Substitutions in a minibinder against a RelE/ParE family toxin

The target was a type II toxin-antitoxin system RelE/ParE family toxin from Chlorobiaceae, or possibly one domain of it.

Target sequence: MNPGFQITPVENGLRGSLYAVQVSGQEKTEFDRFLESEEVRAASEYRALVTRLDDMVERLGFRKQFFKKEGSIRDSVEALHYGNGKLRLYCLRWSGVLLIVGYGGVKTTRTYQENPVLREAVAFLQEVDARVAARQKTGEIHIDPDTGLIGGDLVFSGED

Starting minibinder: MKLPDIVFEFWMIFRKSVGVEHNKHKREALRIGREFLEALEKSGKKNRKEHIEKHVKELKKVIKKLKKAGVNVKEIKKGLKKMYEKLMKKV

A model of the two together, with the target as the first chain:
């Protein structure tokens, strides 16, 4: 059973639209939690990773080369990373113009599954991916293919 | 703390305070920030105070536009003041 959540706009740039997942009842998005984590902020590539995300929104788009596919090929979950660093921000990269960012951390283990925090971050995004896809199929959500803007019902109740 | 890190701390505060409905002001502030860091990187110590004063003045103008648009600018103003003080200690 997972809590409710919403897909919250972060930034609409010239080359892409950026959203974050916000757990029901929390003022901070999962992206806010990532940015404020002491472990994350201490990573040497922290500023470079955040700056690249800004560049993707404004100039580059969400290009495949900036992400790693560390989980199932059937879902959209990918990890934003920088260079050879171990910092990972887990995201749903649905297109070159739309990115939904979740949570992340420093991956010191061989796989993210070995790290409970990263495992939970990925698992939650997999649920988000599935629930958004379901609403898109029924027409309750619409994604503009040129801008990445999402219309429709972006608030998801908790499930038993 | 290096000069780019001080400016980056401000951008993190700015980003959190300004919603998507004010995207044009966000872009203006980001442009100012990039120009600011470039100016600081290229200048010697002699010109750094001038560049700090110039770009802080430009950021204050963007903050005024945000306030007129209804944004709560309290944290942004505090962040800008803190950035200015830290930068001036290094020149």
């Amino acid at each position: 059973m997972n809590p409710g959540f919403q897909i919250t706009p972060v930034e609409n740039g010239l080359r892409g639209s950026l959203y974050a997942v916000q757990v029901s009842g929390q003022e901070k998005t999962e992206f806010d939690r990532f940015l404020e984590s002491e472990e994350v902020r201490a990573a040497s590539e922290y500023r470079a990773l955040v700056t690249r995300l800004d560049d993707m929104v404004e100039r580059l788009g969400f290009r495949k080369q900036f992400f790693k596919k560390e989980g199932s090929i059937r879902d959209s979950v990918e990890a934003l990373h920088y260079g050879n660093g171990k910092l990972r921000l887990y995201c749903l990269r649905w297109s070159g113009v739309l990115l939904i960012v979740g949570y992340g951390g420093v991956k010191t283990t061989r796989t993210y599954q070995e790290n409970p925090v990263l495992r939970e971050a990925v698992a939650f995004l997999q649920e988000v991916d599935a629930r958004v896809a379901a609403r898109q199929k029924t027409g309750e959500i619409h994604i503009d293919p040129d801008t990445g803007l999402i219309g429709g019902d972006l608030v998801f109740s908790g499930e038993d | 703390m290096k000069l780019p890190d001080i400016v980056f701390e401000f951008w993190m505060i700015f980003r959190k305070s300004v919603g998507v409905e004010h995207n044009k002001h966000k872009r203006e502030a980001l442009r100012i920030g990039r120009e600011f860091l470039e100016a600081l990187e290229k200048s010697g110590k002699k010109n750094r105070k001038e560049h700090i004063e110039k770009h802080v003045k430009e950021l204050k103008k963007v903050i005024k536009k945000l306030k007129k648009a209804g944004v709560n600018v309290k944290e942004i103003k505090k962040g800008l003041k803190k950035m200015y003080e830290k930068l001036m200690k290094k020149v």

Every structure and outcome here came from computational prediction, and none from an assay.

Arginine in place of the binder's Lys26 was expected to leave binding as it was. Both side chains reached from helix 2 to hydrogen-bond with the backbone of target Val10. Arg26 and binder Arg15 also gained salt bridges to target Glu11, to no evident benefit, so the starting design remained the template.

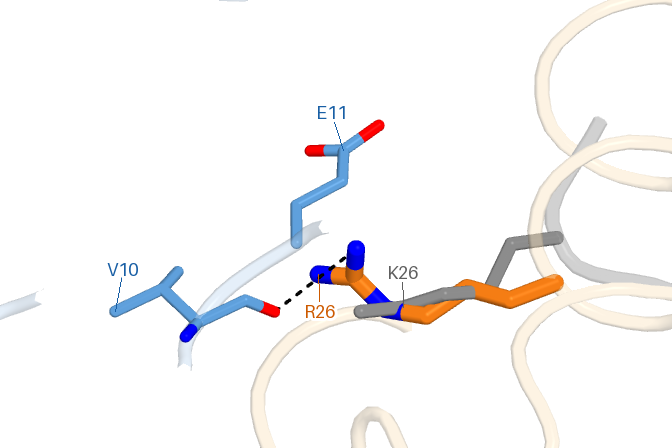
Arginine in place of Lys26, with the old side chain gray, the new one orange, and target Val10 and Glu11 blue. Dashes in these pictures mark polar contacts in a single prediction; the text follows the consensus of the predictions, so the two can differ.

A mutant with asparagine in place of Asp5 and glutamate in place of both Val20 and Lys26 showed a large drop in predicted affinity. In the template, Asp5 on helix 1 paired with target Arg47, and Val20 in the loop lay along the target strand from Pro9 to Asn12. The mutant could not be placed reliably. Losing a salt bridge and bringing two acids near target Glu11 could both have hurt, but their effects were not separated.

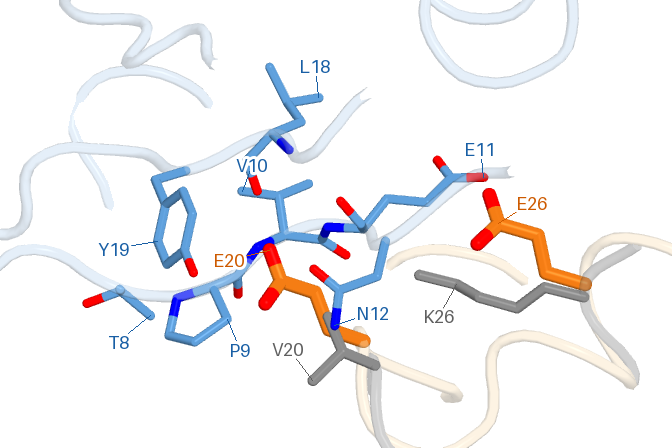
Glutamate in place of Val20 and Lys26, overlaid on the template's pose beside target Pro9 to Asn12.

My read of the prediction for glutamate in place of Pro4 was no real difference in affinity. On helix 1, the proline had only grazed target Arg47, whereas glutamate rested against it without forming a salt bridge. The substitution was not kept.

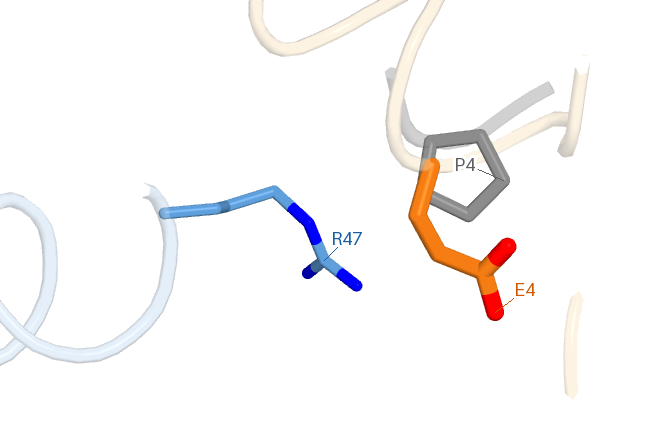
Glutamate in place of Pro4, beside target Arg47.

Valine in place of Phe8 was expected to weaken binding. The ring had projected from helix 1 onto target Tyr46, Arg47 and Val50, and the mutant's position on the target was uncertain. Valine is hydrophobic too, but was probably too short to cover that patch.

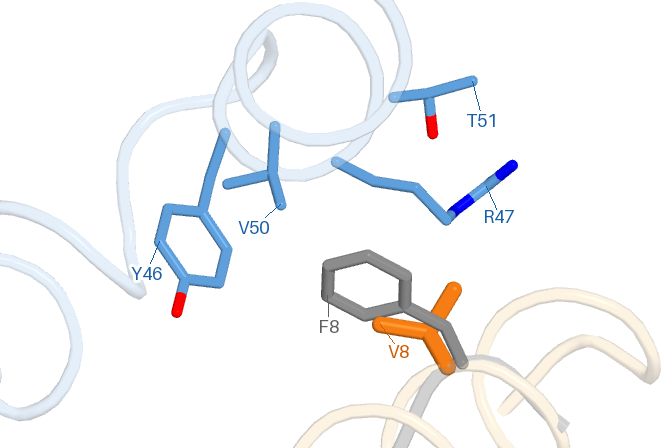
Valine in place of Phe8, overlaid on the template's pose near target Tyr46, Arg47, Val50 and Thr51.

With isoleucine in place of Phe8, alanine in place of Arg15 and arginine in place of Lys26, predicted affinity fell steeply. No dependable complex emerged. Arg26 had been harmless alone, so suspicion fell on losing the ring, the salt bridge from Arg15 on helix 1 to target Asp54, or both.

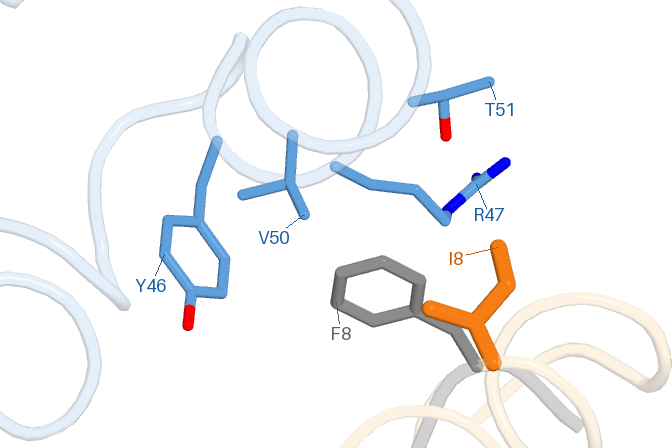
Isoleucine in place of Phe8, superimposed on the template's pose by target Tyr46, Arg47, Val50 and Thr51.

I read alanine in place of Phe8 as a large loss in modelled affinity. The binding mode was again unresolved. Alanine fared worse than valine, which suggested that the patch around target Tyr46 and Val50 needed a broad nonpolar surface. The template was still the starting design.

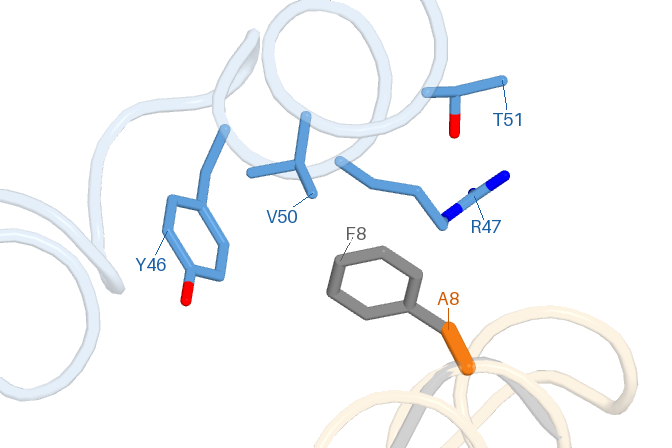
Alanine in place of Phe8, set on the template's pose with target Tyr46, Arg47, Val50 and Thr51.

Tyrosine in place of Trp11 was expected to improve binding. The tryptophan on helix 1 had made no consistent contact, while tyrosine lay against target Thr51 and Asp54 and hydrogen-bonded to the latter. Its hydroxyl probably suited that carboxylate better than the bulkier indole did. Binder Val20 and His22 also gained backbone hydrogen bonds to target Asn12, as Asn23 and Lys26 lost their hold on that strand. This mutant became the template.

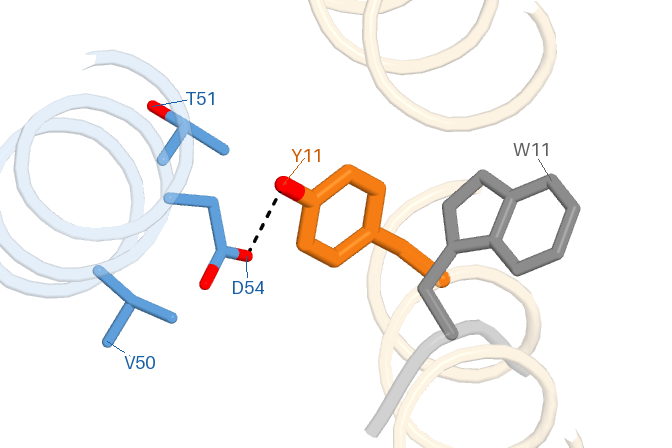
Tyrosine in place of Trp11, with target Val50, Thr51 and Asp54.

Methionine in place of Leu37 registered a drop in predicted affinity. Leucine on helix 2 had just brushed target Arg47 and Thr51. Methionine settled against Arg47, but binder Tyr11 lost its contacts with target Thr51 and Asp54, which may have outweighed the gain in this setting. The template kept leucine.

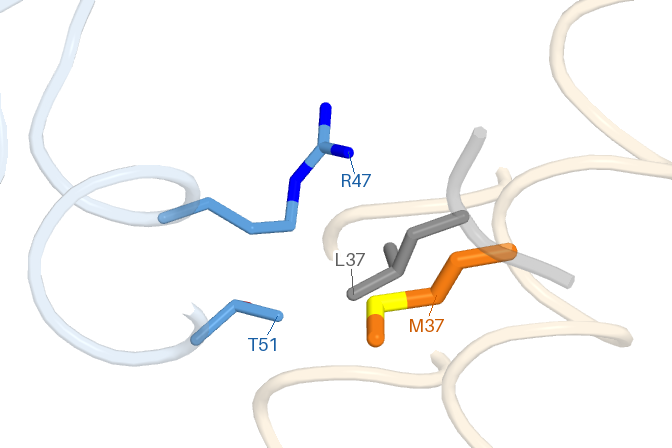
Methionine in place of Leu37, near target Arg47 and Thr51.

My reading of threonine in place of Arg34 was a large loss in computed affinity. From helix 2, arginine had leaned on target Thr51 and formed a salt bridge with Asp55, despite the like charge of target Arg59 nearby. The mutant had no trustworthy placement, plausibly because a short, neutral side chain could not replace that bridge.

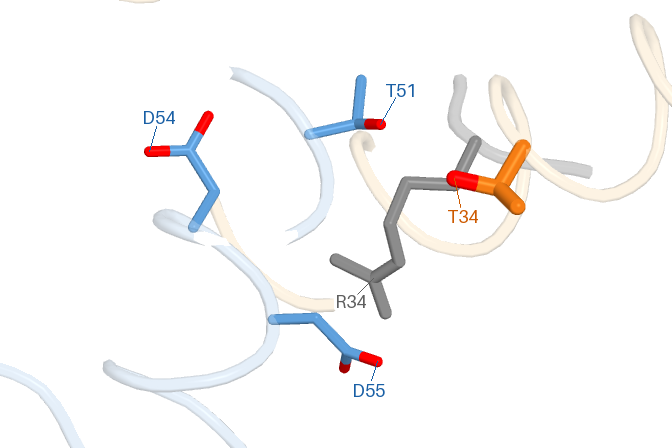
Threonine in place of Arg34, overlaid on the template's pose near target Thr51, Asp54 and Asp55.

Tyrosine in place of Asp5 was expected to weaken binding greatly. It removed the charge that paired with target Arg47, and the complex became poorly defined. Both mutants lacking Asp5 had fared very badly, pointing to a need for the acid, though tyrosine's bulk may have contributed here.

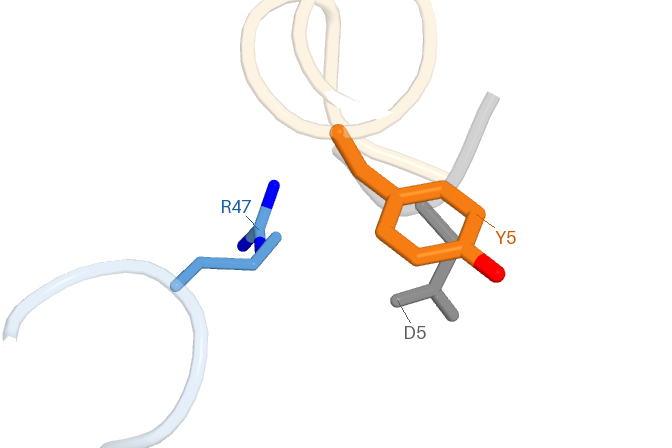
Tyrosine in place of Asp5, beside target Arg47.

Serine in place of Gly19 sent predicted affinity sharply up. Glycine had scarcely reached target Val10, and serine made no persistent contact, so direct interactions did not explain the gain. Elsewhere, binder Phe8 picked up target Thr51, binder Met12 met target Val50, and binder Arg15 bridged to target Glu11, while the backbone bonds from binder Val20 and His22 disappeared. Serine may have restrained the loop and helped seat helix 1. It joined Tyr11 in the template.

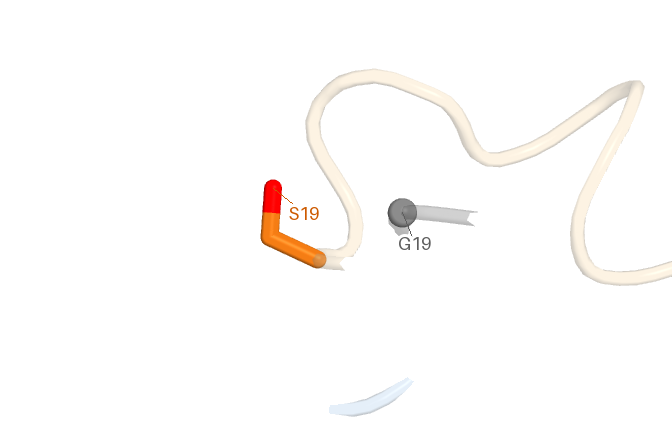
Serine in place of Gly19, with no target residue near enough to be drawn.

I took glutamate in place of Arg34 to be a large loss in predicted affinity. Arginine had lain across target Thr51, Asp54 and Asp55, pairing with Asp55. The mutant found no convincing orientation, as might follow from pointing an acid at two aspartates.

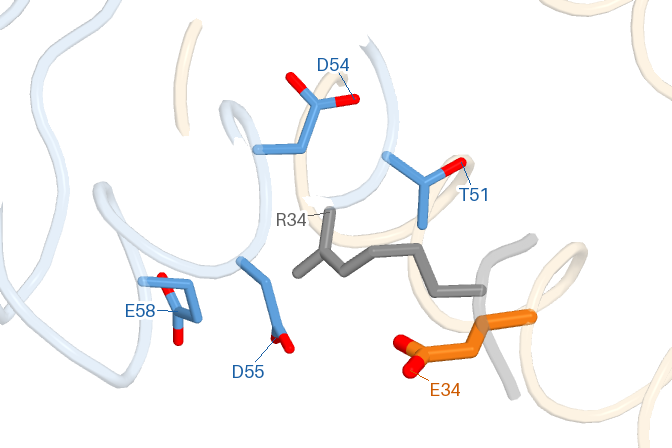
Glutamate in place of Arg34, with target Thr51, Asp54, Asp55 and Glu58.

Together, leucine in place of Phe8, threonine in place of Tyr11 and aspartate in place of Glu41 were expected to weaken binding severely. They removed two rings from the interface, including the tyrosine bonded to target Asp54, and shortened a helix 2 acid that paired with target Arg47. The new contacts were too uncertain to read, and no single substitution could be blamed.

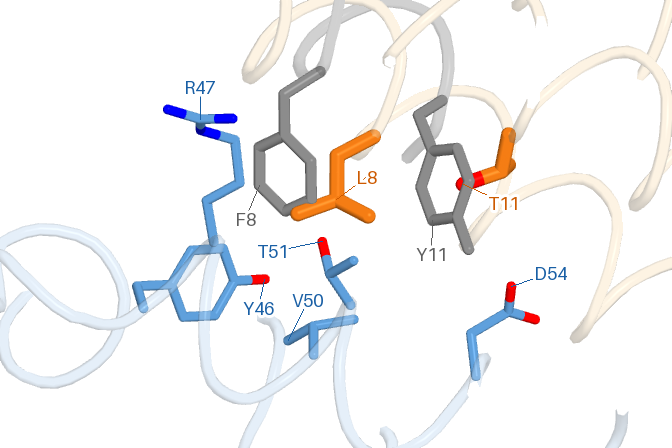
Leucine in place of Phe8 and threonine in place of Tyr11, near target Tyr46, Arg47, Val50, Thr51 and Asp54.

With serine in place of Asn23 and methionine in place of both Arg27 and Leu37, all on helix 2, predicted affinity rose. Ser23, like the asparagine, hydrogen-bonded to the backbone of target Asn12. Arg27 had touched target Gly13 and paired with Glu58, whereas Met27 lay against target Glu11, Val57 and Glu58. Met37 engaged target Arg47 and Thr51, this time with binder Tyr11 undisturbed. Binder Lys26 also gained a salt bridge to target Glu11, and binder Leu30 reached target Asp54. Better packing may have been responsible, but the credit belonged to the set, especially as Met37 alone had hurt an earlier template. All three were carried forward.

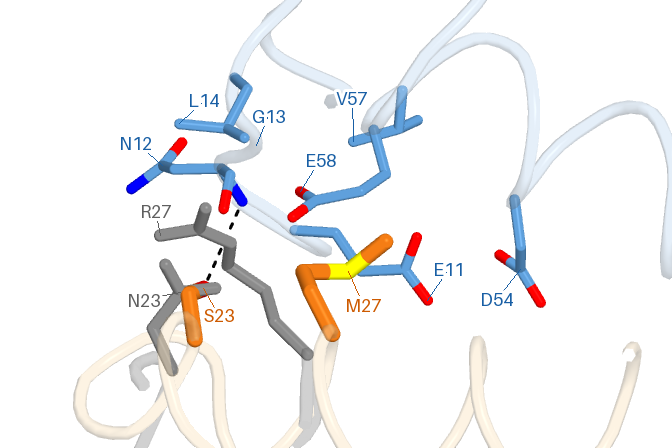
Methionine in place of Arg27 and serine in place of Asn23, near target Glu11, Asn12, Gly13, Val57 and Glu58.

My read on aspartate in place of Arg34 was a large loss in modelled affinity. Aspartate only skimmed target Thr51, giving up arginine's contact with Asp54 and its bridge to Asp55. As with threonine and glutamate, the likely cost was losing a long, positive side chain over an acidic surface. The template kept arginine.

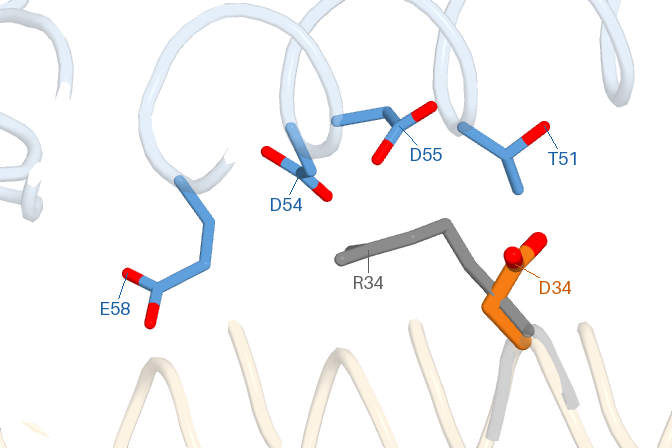
Aspartate in place of Arg34, with target Thr51, Asp54, Asp55 and Glu58.

The best design overall carried Tyr11, Ser19, Ser23, Met27 and Met37. Its interface was modelled with confidence, and it was predicted to bind far better than the start.

Its sequence: MKLPDIVFEFYMIFRKSVSVEHSKHKMEALRIGREFMEALEKSGKKNRKEHIEKHVKELKKVIKKLKKAGVNVKEIKKGLKKMYEKLMKKV

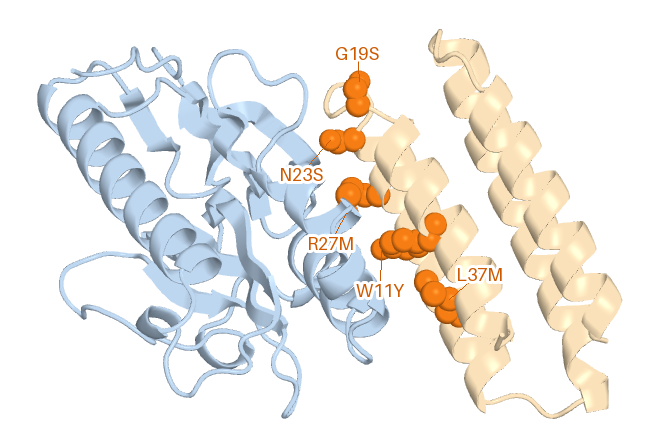
The final complex, with the target pale blue, the binder pale orange and the side chains that differ from the start as orange spheres.

The predictions favored a binder that covered the target helix from Tyr46 to Glu58 with aromatic rings and complementary charges. That meant phenylalanine at binder position 8 over target Tyr46 and Val50, tyrosine at 11 bonding to target Asp54, aspartate at 5 facing target Arg47, and arginine at 34 facing target Asp55. Binder Arg15, Lys26 and Glu41 added salt bridges, and Met12 and Val20 added nonpolar contact, though their individual worth was not established. Serine was preferred to glycine at loop position 19, and Ser23, Met27 and Met37 were favored as a group. The predictions argued against small side chains at 8, giving up the acid at 5, and a short neutral or acidic residue at 34.